# Substitutions in a minibinder against a DUF1893 domain-containing protein

The target was a DUF1893 domain-containing protein from Spirochaetota, possibly a single domain of it.

Target sequence: MRPSLELFSDSLRVFSSAGKWLHPLFELEDFLAGSSLARDALSLRDRIVGKAAALLIARLGIRRVHAEILSEPGKEVLEAARVSLSWDQLVPVISCRTESDLAGIQDPQEAYALLRQRAGR

Starting binder sequence: SAELERLLREIFKEAKKVKKEHPGLSASEQAKITQARAAKLFPKTSKKRLYYLSHFVMNNLTLSYEKILKALKKLMKAQ

The two are predicted to dock like this:
Amino acid sequence: MRPSLELFSDSLRVFSSAGKWLHPLFELEDFLAGSSLARDALSLRDRIVGKAAALLIARLGIRRVHAEILSEPGKEVLEAARVSLSWDQLVPVISCRTESDLAGIQDPQEAYALLRQRAGR
Amino acid sequence: SAELERLLREIFKEAKKVKKEHPGLSASEQAKITQARAAKLFPKTSKKRLYYLSHFVMNNLTLSYEKILKALKKLMKAQ
């Protein structure tokens, strides 16, 4: 089964995770912290990108993203971060509790703190 | 370097054991176990570096050690 999140340097996969929710992105944060990889030269594929995932991705400094399913709020976050973005399917919203909770939060640091707390980090 | 090659070889050996012992765990969970075992063998190597290498190896275990080493060296040169 294909991992929900993959990170590439050119055609070489350097990281993958099949975890649920936002856990793969926190694992990716740990992986990148241990590396000297030039983050702006990496390409990320994620299955579902809403606002929460987009905020985490932008925070990591990744500049190339493909989302299999992308929400309008996720698209807005990644475009504002000047990410090179592509998608298979664009949807108005990802219907989940996390996305609802973030809808009223404008401060990226506040959003990150909430997401980190919910991840048990 | 000889240090990197020794480290990577030992991580590869442990990663294969961990995958055999815990085939139902995710690559990330397997990498954490591999990291912990490698830390006992290499106590002076940072935990972050061991996690990076353990995860890289775990994601590429379908390759031979020689191919993993070659891929890692190419990746480090692309800095």
């Amino acid at each position: 089964m294909r991992p929900s999140l993959e990170l590439f340097s050119d055609s070489l996969r350097v990281f993958s995770s099949a975890g649920k929710w936002l856990h793969p992105l926190f694992e990716l944060e740990d992986f990148l912290a241990g590396s000297s990889l030039a983050r702006d030269a990496l390409s990320l594929r994620d299955r579902i990108v809403g606002k929460a995932a987009a905020l985490l991705i932008a925070r990591l400094g990744i500049r190339r993203v493909h989302a299999e399913i992308l929400s309008e709020p996720g698209k807005e976050v990644l475009e504002a971060a000047r990410v090179s973005l592509s998608w298979d399917q664009l949807v108005p919203v990802i219907s989940c509790r996390t996305e609802s909770d973030l809808a009223g939060i404008q401060d990226p640091q506040e959003a990150y703190a909430l997401l980190r707390q919910r991840a048990g980090r | 370097s000889a240090e990197l090659e020794r480290l990577l070889r030992e991580i590869f050996k442990e990663a294969k054991k961990v995958k055999k012992e815990h085939p139902g765990l995710s690559a990330s969970e397997q990498a954490k176990i591999t990291q912990a075992r490698a830390a006992k063998l290499f106590p002076k190597t940072s935990k972050k570096r061991l996690y990076y290498l353990s995860h890289f190896v775990m994601n590429n275990l379908t390759l031979s050690y020689e191919k993993i080493l070659k891929a890692l060296k190419k990746l480090m040169k692309a800095q």

All structures and binding effects here were computed, and would need confirming by experiment.

## His55→Tyr

The first candidate put tyrosine in place of the binder's His55, which lay in helix 3 against target Phe15 and Phe31. The substitution was a predicted setback for binding. No reliable bound arrangement emerged, though the larger ring may have been too much for the space beside the phenylalanines. The starting design remained the parent.

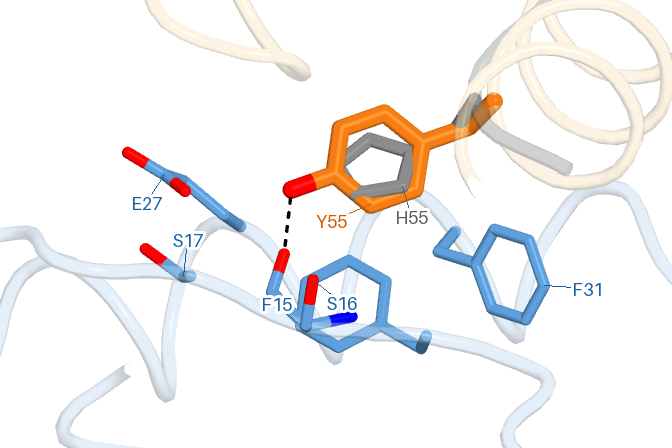
His55→Tyr, with the old side chain in gray, the new one in orange and target residues, including Phe15 and Phe31, in blue. In every panel, a dashed line is a polar contact in that particular model; the text goes by what most predictions agree on, which may be fewer bonds.

## Tyr52→Gln

One turn earlier in helix 3, Tyr52 covered target Phe31, Gly34, Ser35 and Leu37. Bearing glutamine there, the binder was predicted to bind less strongly than the parent. Its placement was uncertain, but a polar amide would plausibly cover this largely nonpolar patch less well.

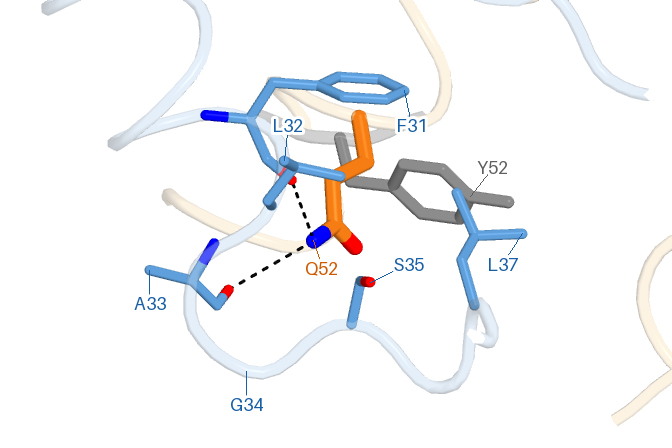
Tyr52→Gln beside target Phe31, Gly34, Ser35 and Leu37.

## Arg49→Gln, Asn59→Phe and Ala71→Asp

In the parent, Asn59 of helix 3 rested on target Phe15 and hydrogen-bonded to Ser16, while Arg49 and Ala71 only grazed target Gly34 and Leu12, respectively. The candidate with all three substitutions had lower predicted affinity. It could not be docked with confidence. Phenylalanine cannot make the asparagine's hydrogen bond, but the altered charges may also have mattered.

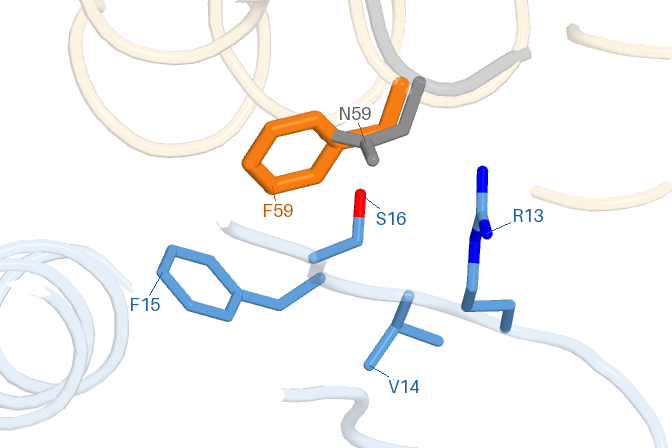
Asn59→Phe, overlaid on the parent's pose, with target Arg13 through Ser16.

## Ser28→Thr, Arg49→Phe and Phe56→Asn

The binder's Ser28, in helix 2, hydrogen-bonded to target Glu27. In helix 3, Arg49 brushed target Gly34, and Phe56 lay over target Leu12 and Val14. Introduced together, these substitutions set modelled binding back. The new contacts could not be established; taking an aromatic ring off aliphatic side chains was one possible cost.

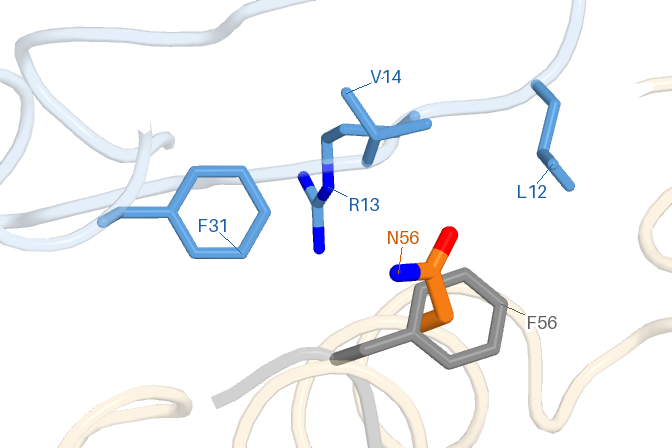
Phe56→Asn near target Leu12, Val14 and Phe31.

## His55→Tyr, Asn59→Gly and Asn60→Asp

Tyrosine at binder position 55, facing the target phenylalanines, returned with substitutions at Asn59, the partner of target Phe15 and Ser16, and Asn60, which just reached target Arg13. This binder was expected to hold the target less strongly than the parent. It found no convincing pose. Since His55→Tyr had been unfavorable alone, the result said little about the other two.

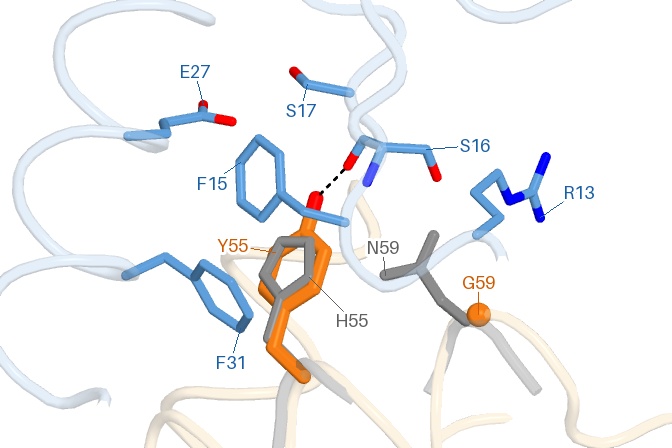
His55→Tyr and Asn59→Gly with target Phe15, Ser16 and Phe31.

## Tyr51→Phe, Tyr52→Ile and Phe56→Trp

This candidate changed three aromatic residues of helix 3: Tyr51 on target Asp30 and Phe31, Tyr52 on the patch around target Gly34, and Phe56 on target Leu12 and Val14. Its computed affinity was lower than the parent's. Without a dependable complex the cause stayed open, but hydrophobic character alone seemed insufficient on this face.

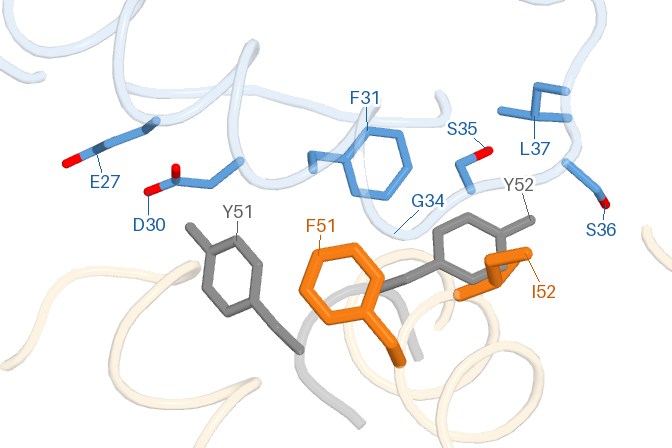
Tyr51→Phe and Tyr52→Ile with target Asp30, Phe31, Gly34 and Leu37.

## Asn60→Gln

The binder's Asn60, in helix 3 and only marginally in contact with target Arg13, was lengthened to glutamine. The substitution was a large improvement for predicted binding. Gln60 packed against target Leu12 and hydrogen-bonded to the backbone of Arg13, although binder Ser28 lost its bond to target Glu27. The extra methylene probably brought the amide within reach of the target strand. This candidate became the parent.

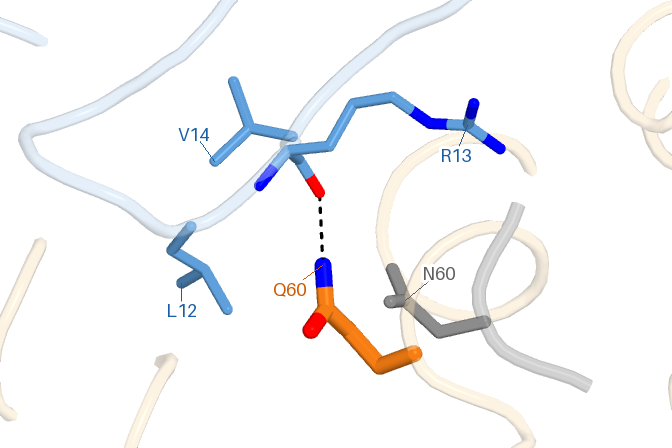
Asn60→Gln beside target Leu12, Arg13 and Val14.

## Tyr52→Val, Gln60→Phe and Met76→Arg

In the new parent, Tyr52 lay on target Phe31, Gly34 and Ser35, Gln60 held the target strand, and Met76 in helix 4 made no lasting contact. With all three replaced, the binder was predicted to bind far less strongly. Its position on the target was unresolved. Phenylalanine could not keep the glutamine's hydrogen bond, and valine may have been too short for its patch.

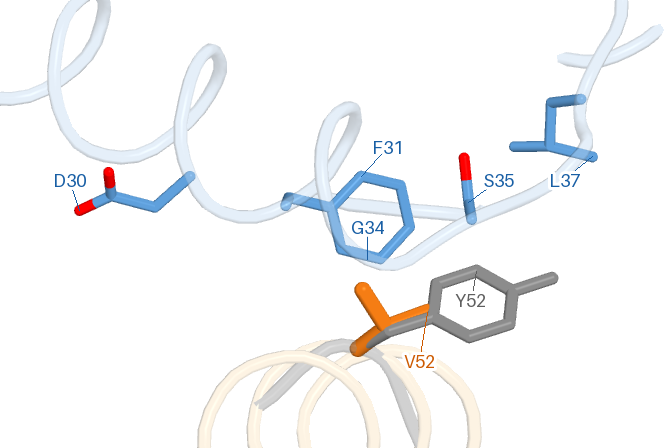
Tyr52→Val, overlaid on the parent's pose, with target Phe31, Gly34 and Ser35.

## Lys32→Arg

Arginine replaced Lys32 of binder helix 2, which formed a salt bridge with target Glu27. Predicted affinity was similar to the parent's. Arg32 paired with target Asp30 instead, but came near the like charge of target Arg121. Binder Ser28 regained its bond to target Glu27 while leaving Ser17, and binder Gln60 came off target Leu12. Gains and losses may have cancelled, and the lysine was kept.

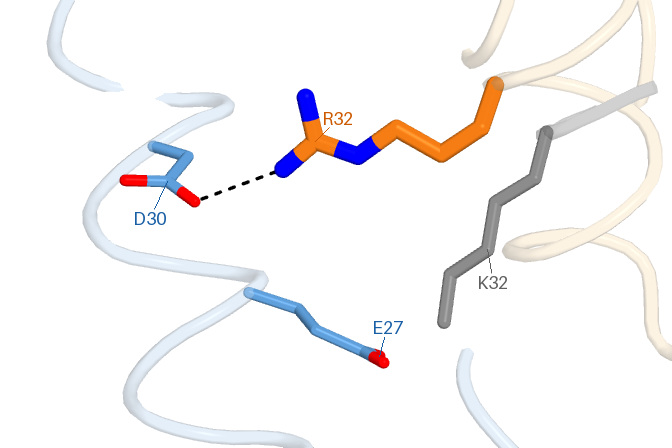
Lys32→Arg with target Glu27 and Asp30.

## Lys48→Asn, Tyr51→Trp and Tyr52→Met

Along binder helix 3, Lys48 skimmed target Ala33 and Gly34, Tyr51 met target Asp30 and Phe31, and Tyr52 covered target Phe31, Gly34 and Ser35. Together, the three substitutions greatly improved modelled binding.

Trp51 spread across target Phe15, Glu27, Asp30 and Phe31 and hydrogen-bonded to the Glu27 backbone. Asn48 settled against target Asp30 and Ala33, Met52 kept the tyrosine's partners, and binder Ser28 lost touch with target Ser17. The indole, a broad ring with its own hydrogen-bond donor, offered an attractive explanation, but no candidate isolated it. All three were carried forward.

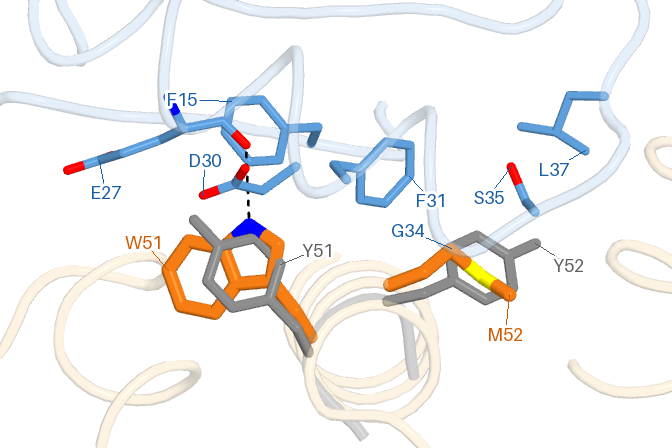
Tyr51→Trp and Tyr52→Met with target Phe15, Glu27, Asp30, Phe31 and Gly34.

## Met52→Tyr, His55→Arg and Asn59→Asp

Here binder Met52, on the patch around target Gly34, reverted to tyrosine. Charges replaced His55, on the target phenylalanines, and Asn59, which now lay along target Arg13 to Phe15 and hydrogen-bonded to Arg13 and Ser16. Computed affinity fell far below the parent's.

The contacts did not explain the drop. Tyr52 and Arg55 kept the earlier packing, Arg55 and Asp59 hydrogen-bonded to target Ser16, and Asp59 formed a salt bridge with target Arg13. Perhaps stripping water from the new charges cost more than those bonds repaid.

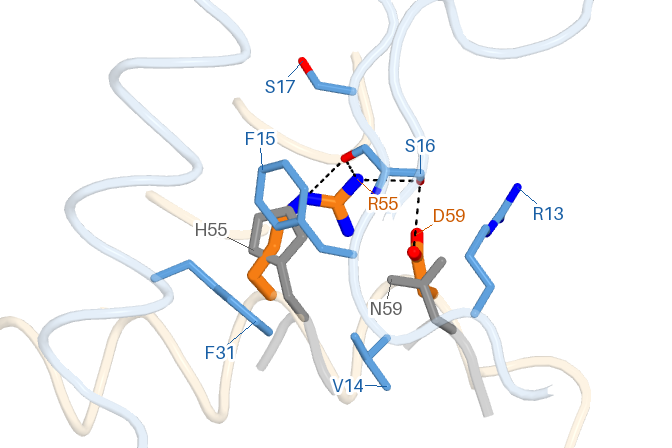
Asn59→Asp and His55→Arg with target Arg13, Phe15, Ser16 and Phe31.

## Met58→Ile

The binder's Met58 sat in helix 3 without any persistent target contact. Introducing isoleucine was a neutral change for predicted binding. Ile58 did not engage the target either, which may be why, although binder Asn59 lost contacts with target Phe15 and Ser16, and binder Gln60 with target Leu12. The parent was retained.

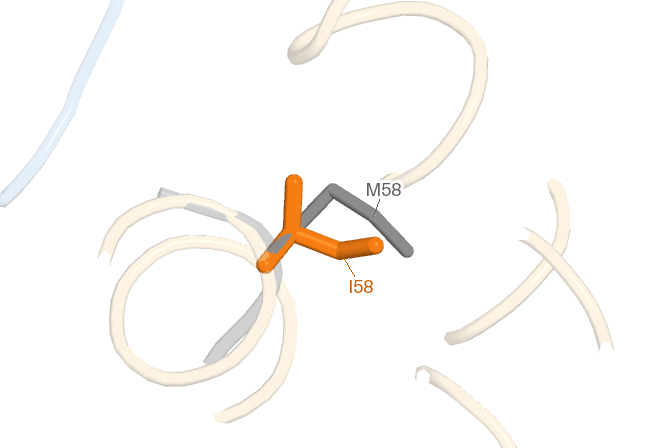
Met58→Ile, with no target residue near enough to be drawn.

## Lys32→Ile

Isoleucine next replaced binder Lys32, the salt-bridge partner of target Glu27. Bearing this substitution, the binder was expected to bind much more weakly. No trustworthy pose was obtained. Since arginine had been tolerated in an earlier parent, the position appeared to need a long, positive side chain near the target's acidic residues.

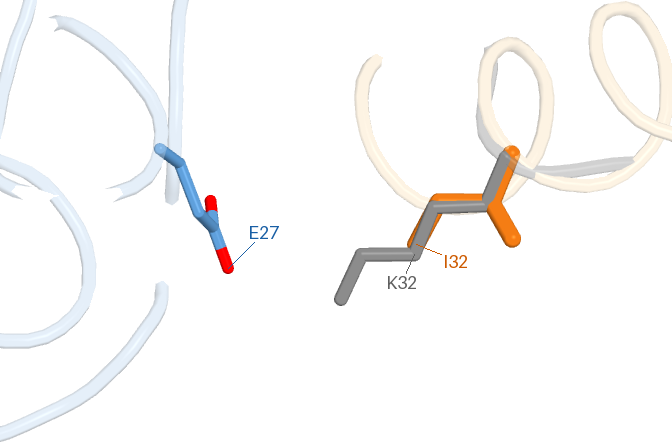
Lys32→Ile, overlaid on the parent's pose, with target Glu27.

## Leu4→Ile and Leu7→Gln

Both leucines belonged to binder helix 1, and neither touched the target consistently. The doubly substituted candidate had higher predicted affinity and became the parent. Ile4 only grazed target Ser35, and Gln7 stayed out of the interface. Elsewhere, binder Leu63 gained contact with target Leu12, Gln60 lost its hold on the target strand, and binder Leu75 left target Leu37. These contacts gave no clear reason for the gain; the helices may have repacked slightly.

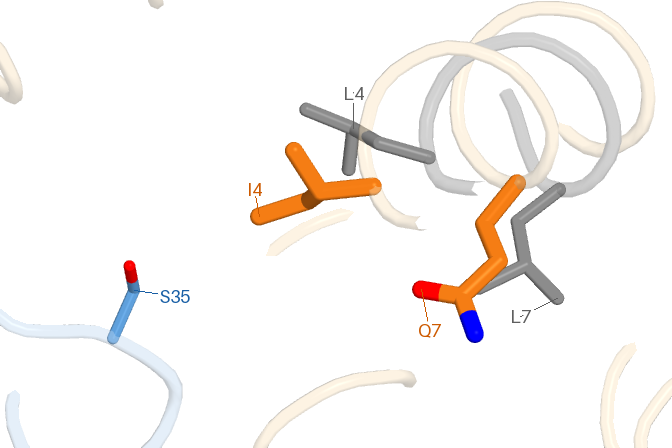
Leu4→Ile and Leu7→Gln with target Ser35.

## His55→Lys and Leu75→Arg

Binder His55 still lay against target Phe15 and Phe31. Leu75, in helix 4, now rested on target Ser9 and Leu42 and shared a backbone hydrogen bond with target Ala38. The two substitutions were a severe setback for computed binding. The binder could not be placed reliably, and either long, charged side chain may have been ill suited to its partly hydrophobic site.

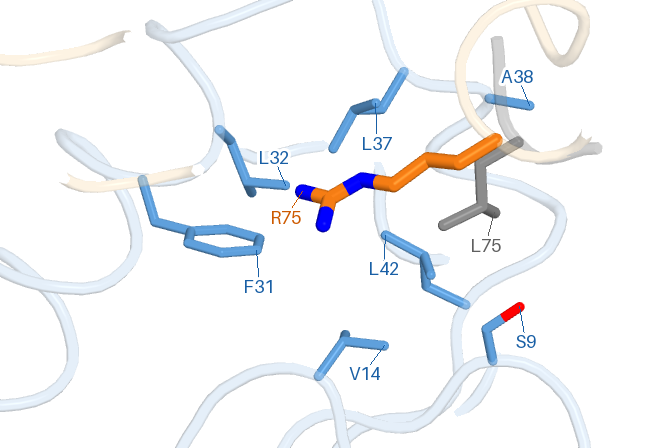
Leu75→Arg, overlaid on the parent's pose, with target Ser9, Ala38 and Leu42.

## Asn59→Ser and Ala78→Phe

This candidate shortened binder Asn59, which bridged target Arg13 and Ser16, and enlarged Ala78, a helix 4 residue with no regular target partner. The resulting binder was predicted to bind far less strongly. Its bound geometry was uncertain. Serine was probably too short to span the same hydrogen bonds, though an effect of Phe78 could not be excluded.

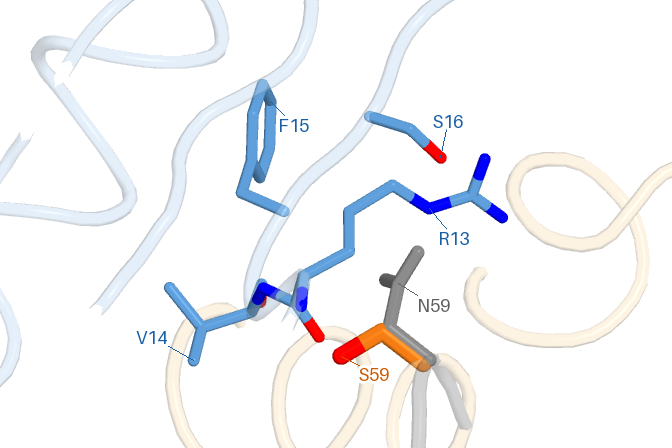
Asn59→Ser, overlaid on the parent's pose, with target Arg13 through Ser16.

## Asn59→His, Leu63→Asn and Leu75→Phe

All three binder residues were at the interface: Asn59 along target Arg13 to Ser16, the loop residue Leu63 on target Leu12, and Leu75 by target Ser9, Ala38 and Leu42. Modelled affinity was much lower than the parent's. No well-defined complex was available to separate possible crowding by the new rings from the loss of a nonpolar contact in the loop.

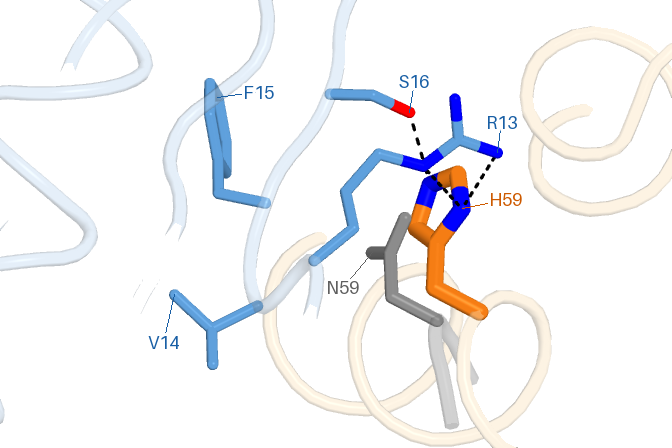
Asn59→His with target Arg13, Val14, Phe15 and Ser16.

## Leu75→Ala

Binder Leu75 was trimmed to alanine, removing most of the side chain that met target Ser9 and Leu42. This substitution was a setback for predicted binding. Ala75 kept the backbone hydrogen bond to target Ala38 but lost the packing, while binder Met52 picked up target Ser35. The leucine's nonpolar bulk therefore seemed to contribute in its own right, and it was kept.

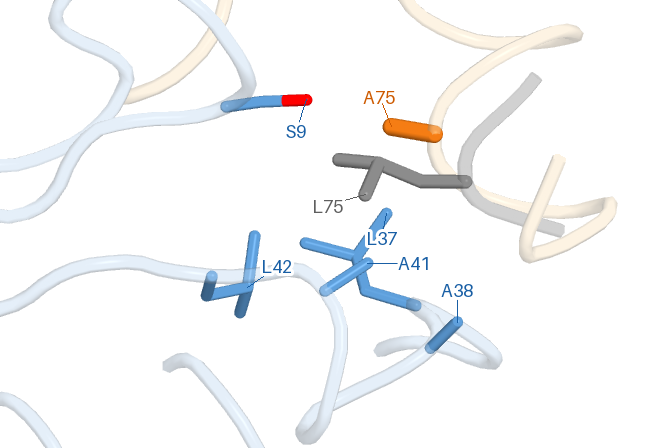
Leu75→Ala with target Ser9, Ala38 and Leu42.

## The final design and what the target wants

The best design was the candidate that added Leu4→Ile and Leu7→Gln to Asn60→Gln, Lys48→Asn, Tyr51→Trp and Tyr52→Met. Its predicted binding was far better than the starting design's, and its interface was modelled with confidence.

Final binder sequence: SAEIERQLREIFKEAKKVKKEHPGLSASEQAKITQARAAKLFPKTSKNRLWMLSHFVMNQLTLSYEKILKALKKLMKAQ

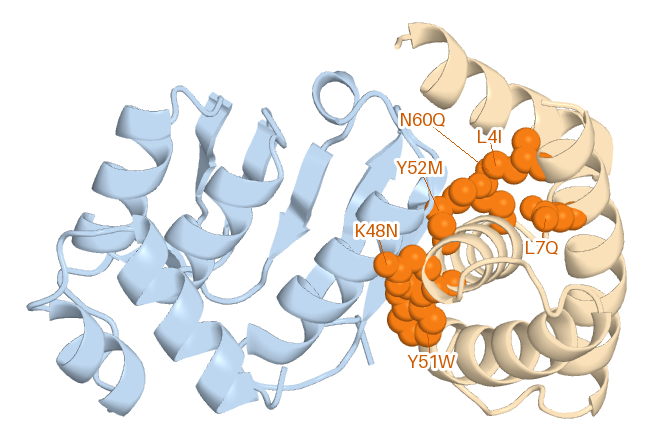
The final complex, with the target in pale blue, the binder in pale orange and the side chains that differ from the start as orange spheres.

The predictions favored an interface carried by binder helix 3, with large, uncharged side chains over target Phe15 and Phe31. Trp51 and His55 touched both rings, and Met52 covered target Phe31 and Gly34. Around them, binder Asn48 met target Asp30 and Ala33, Arg49 hydrogen-bonded to the backbone of target Gly34, and Phe56 covered target Val14. The gain at positions 48, 51 and 52 was seen only as a set.

Along the target strand from Leu12 to Ser16, the predictions favored neutral amides. Binder Asn59 hydrogen-bonded to target Arg13 and Ser16, and every candidate that replaced it fared worse, though each carried other substitutions too. Glutamine at position 60 gave a large gain alone, even if its contacts did not persist in the final complex. Leucines suited binder positions 63 and 75, against target Leu12 and Leu42, respectively. Positive charge belonged near target acids: binder Lys74 paired with target Asp10, and position 32 favored lysine or arginine, although its salt bridge was seen only in earlier designs.

The clearest things to avoid, each predicted to weaken binding alone, were tyrosine at binder position 55, glutamine at 52, isoleucine at 32 and alanine at 75. Combined substitutions also argued, less directly, against new charges at 55, 59 and 75, even where the model showed them making additional polar contacts.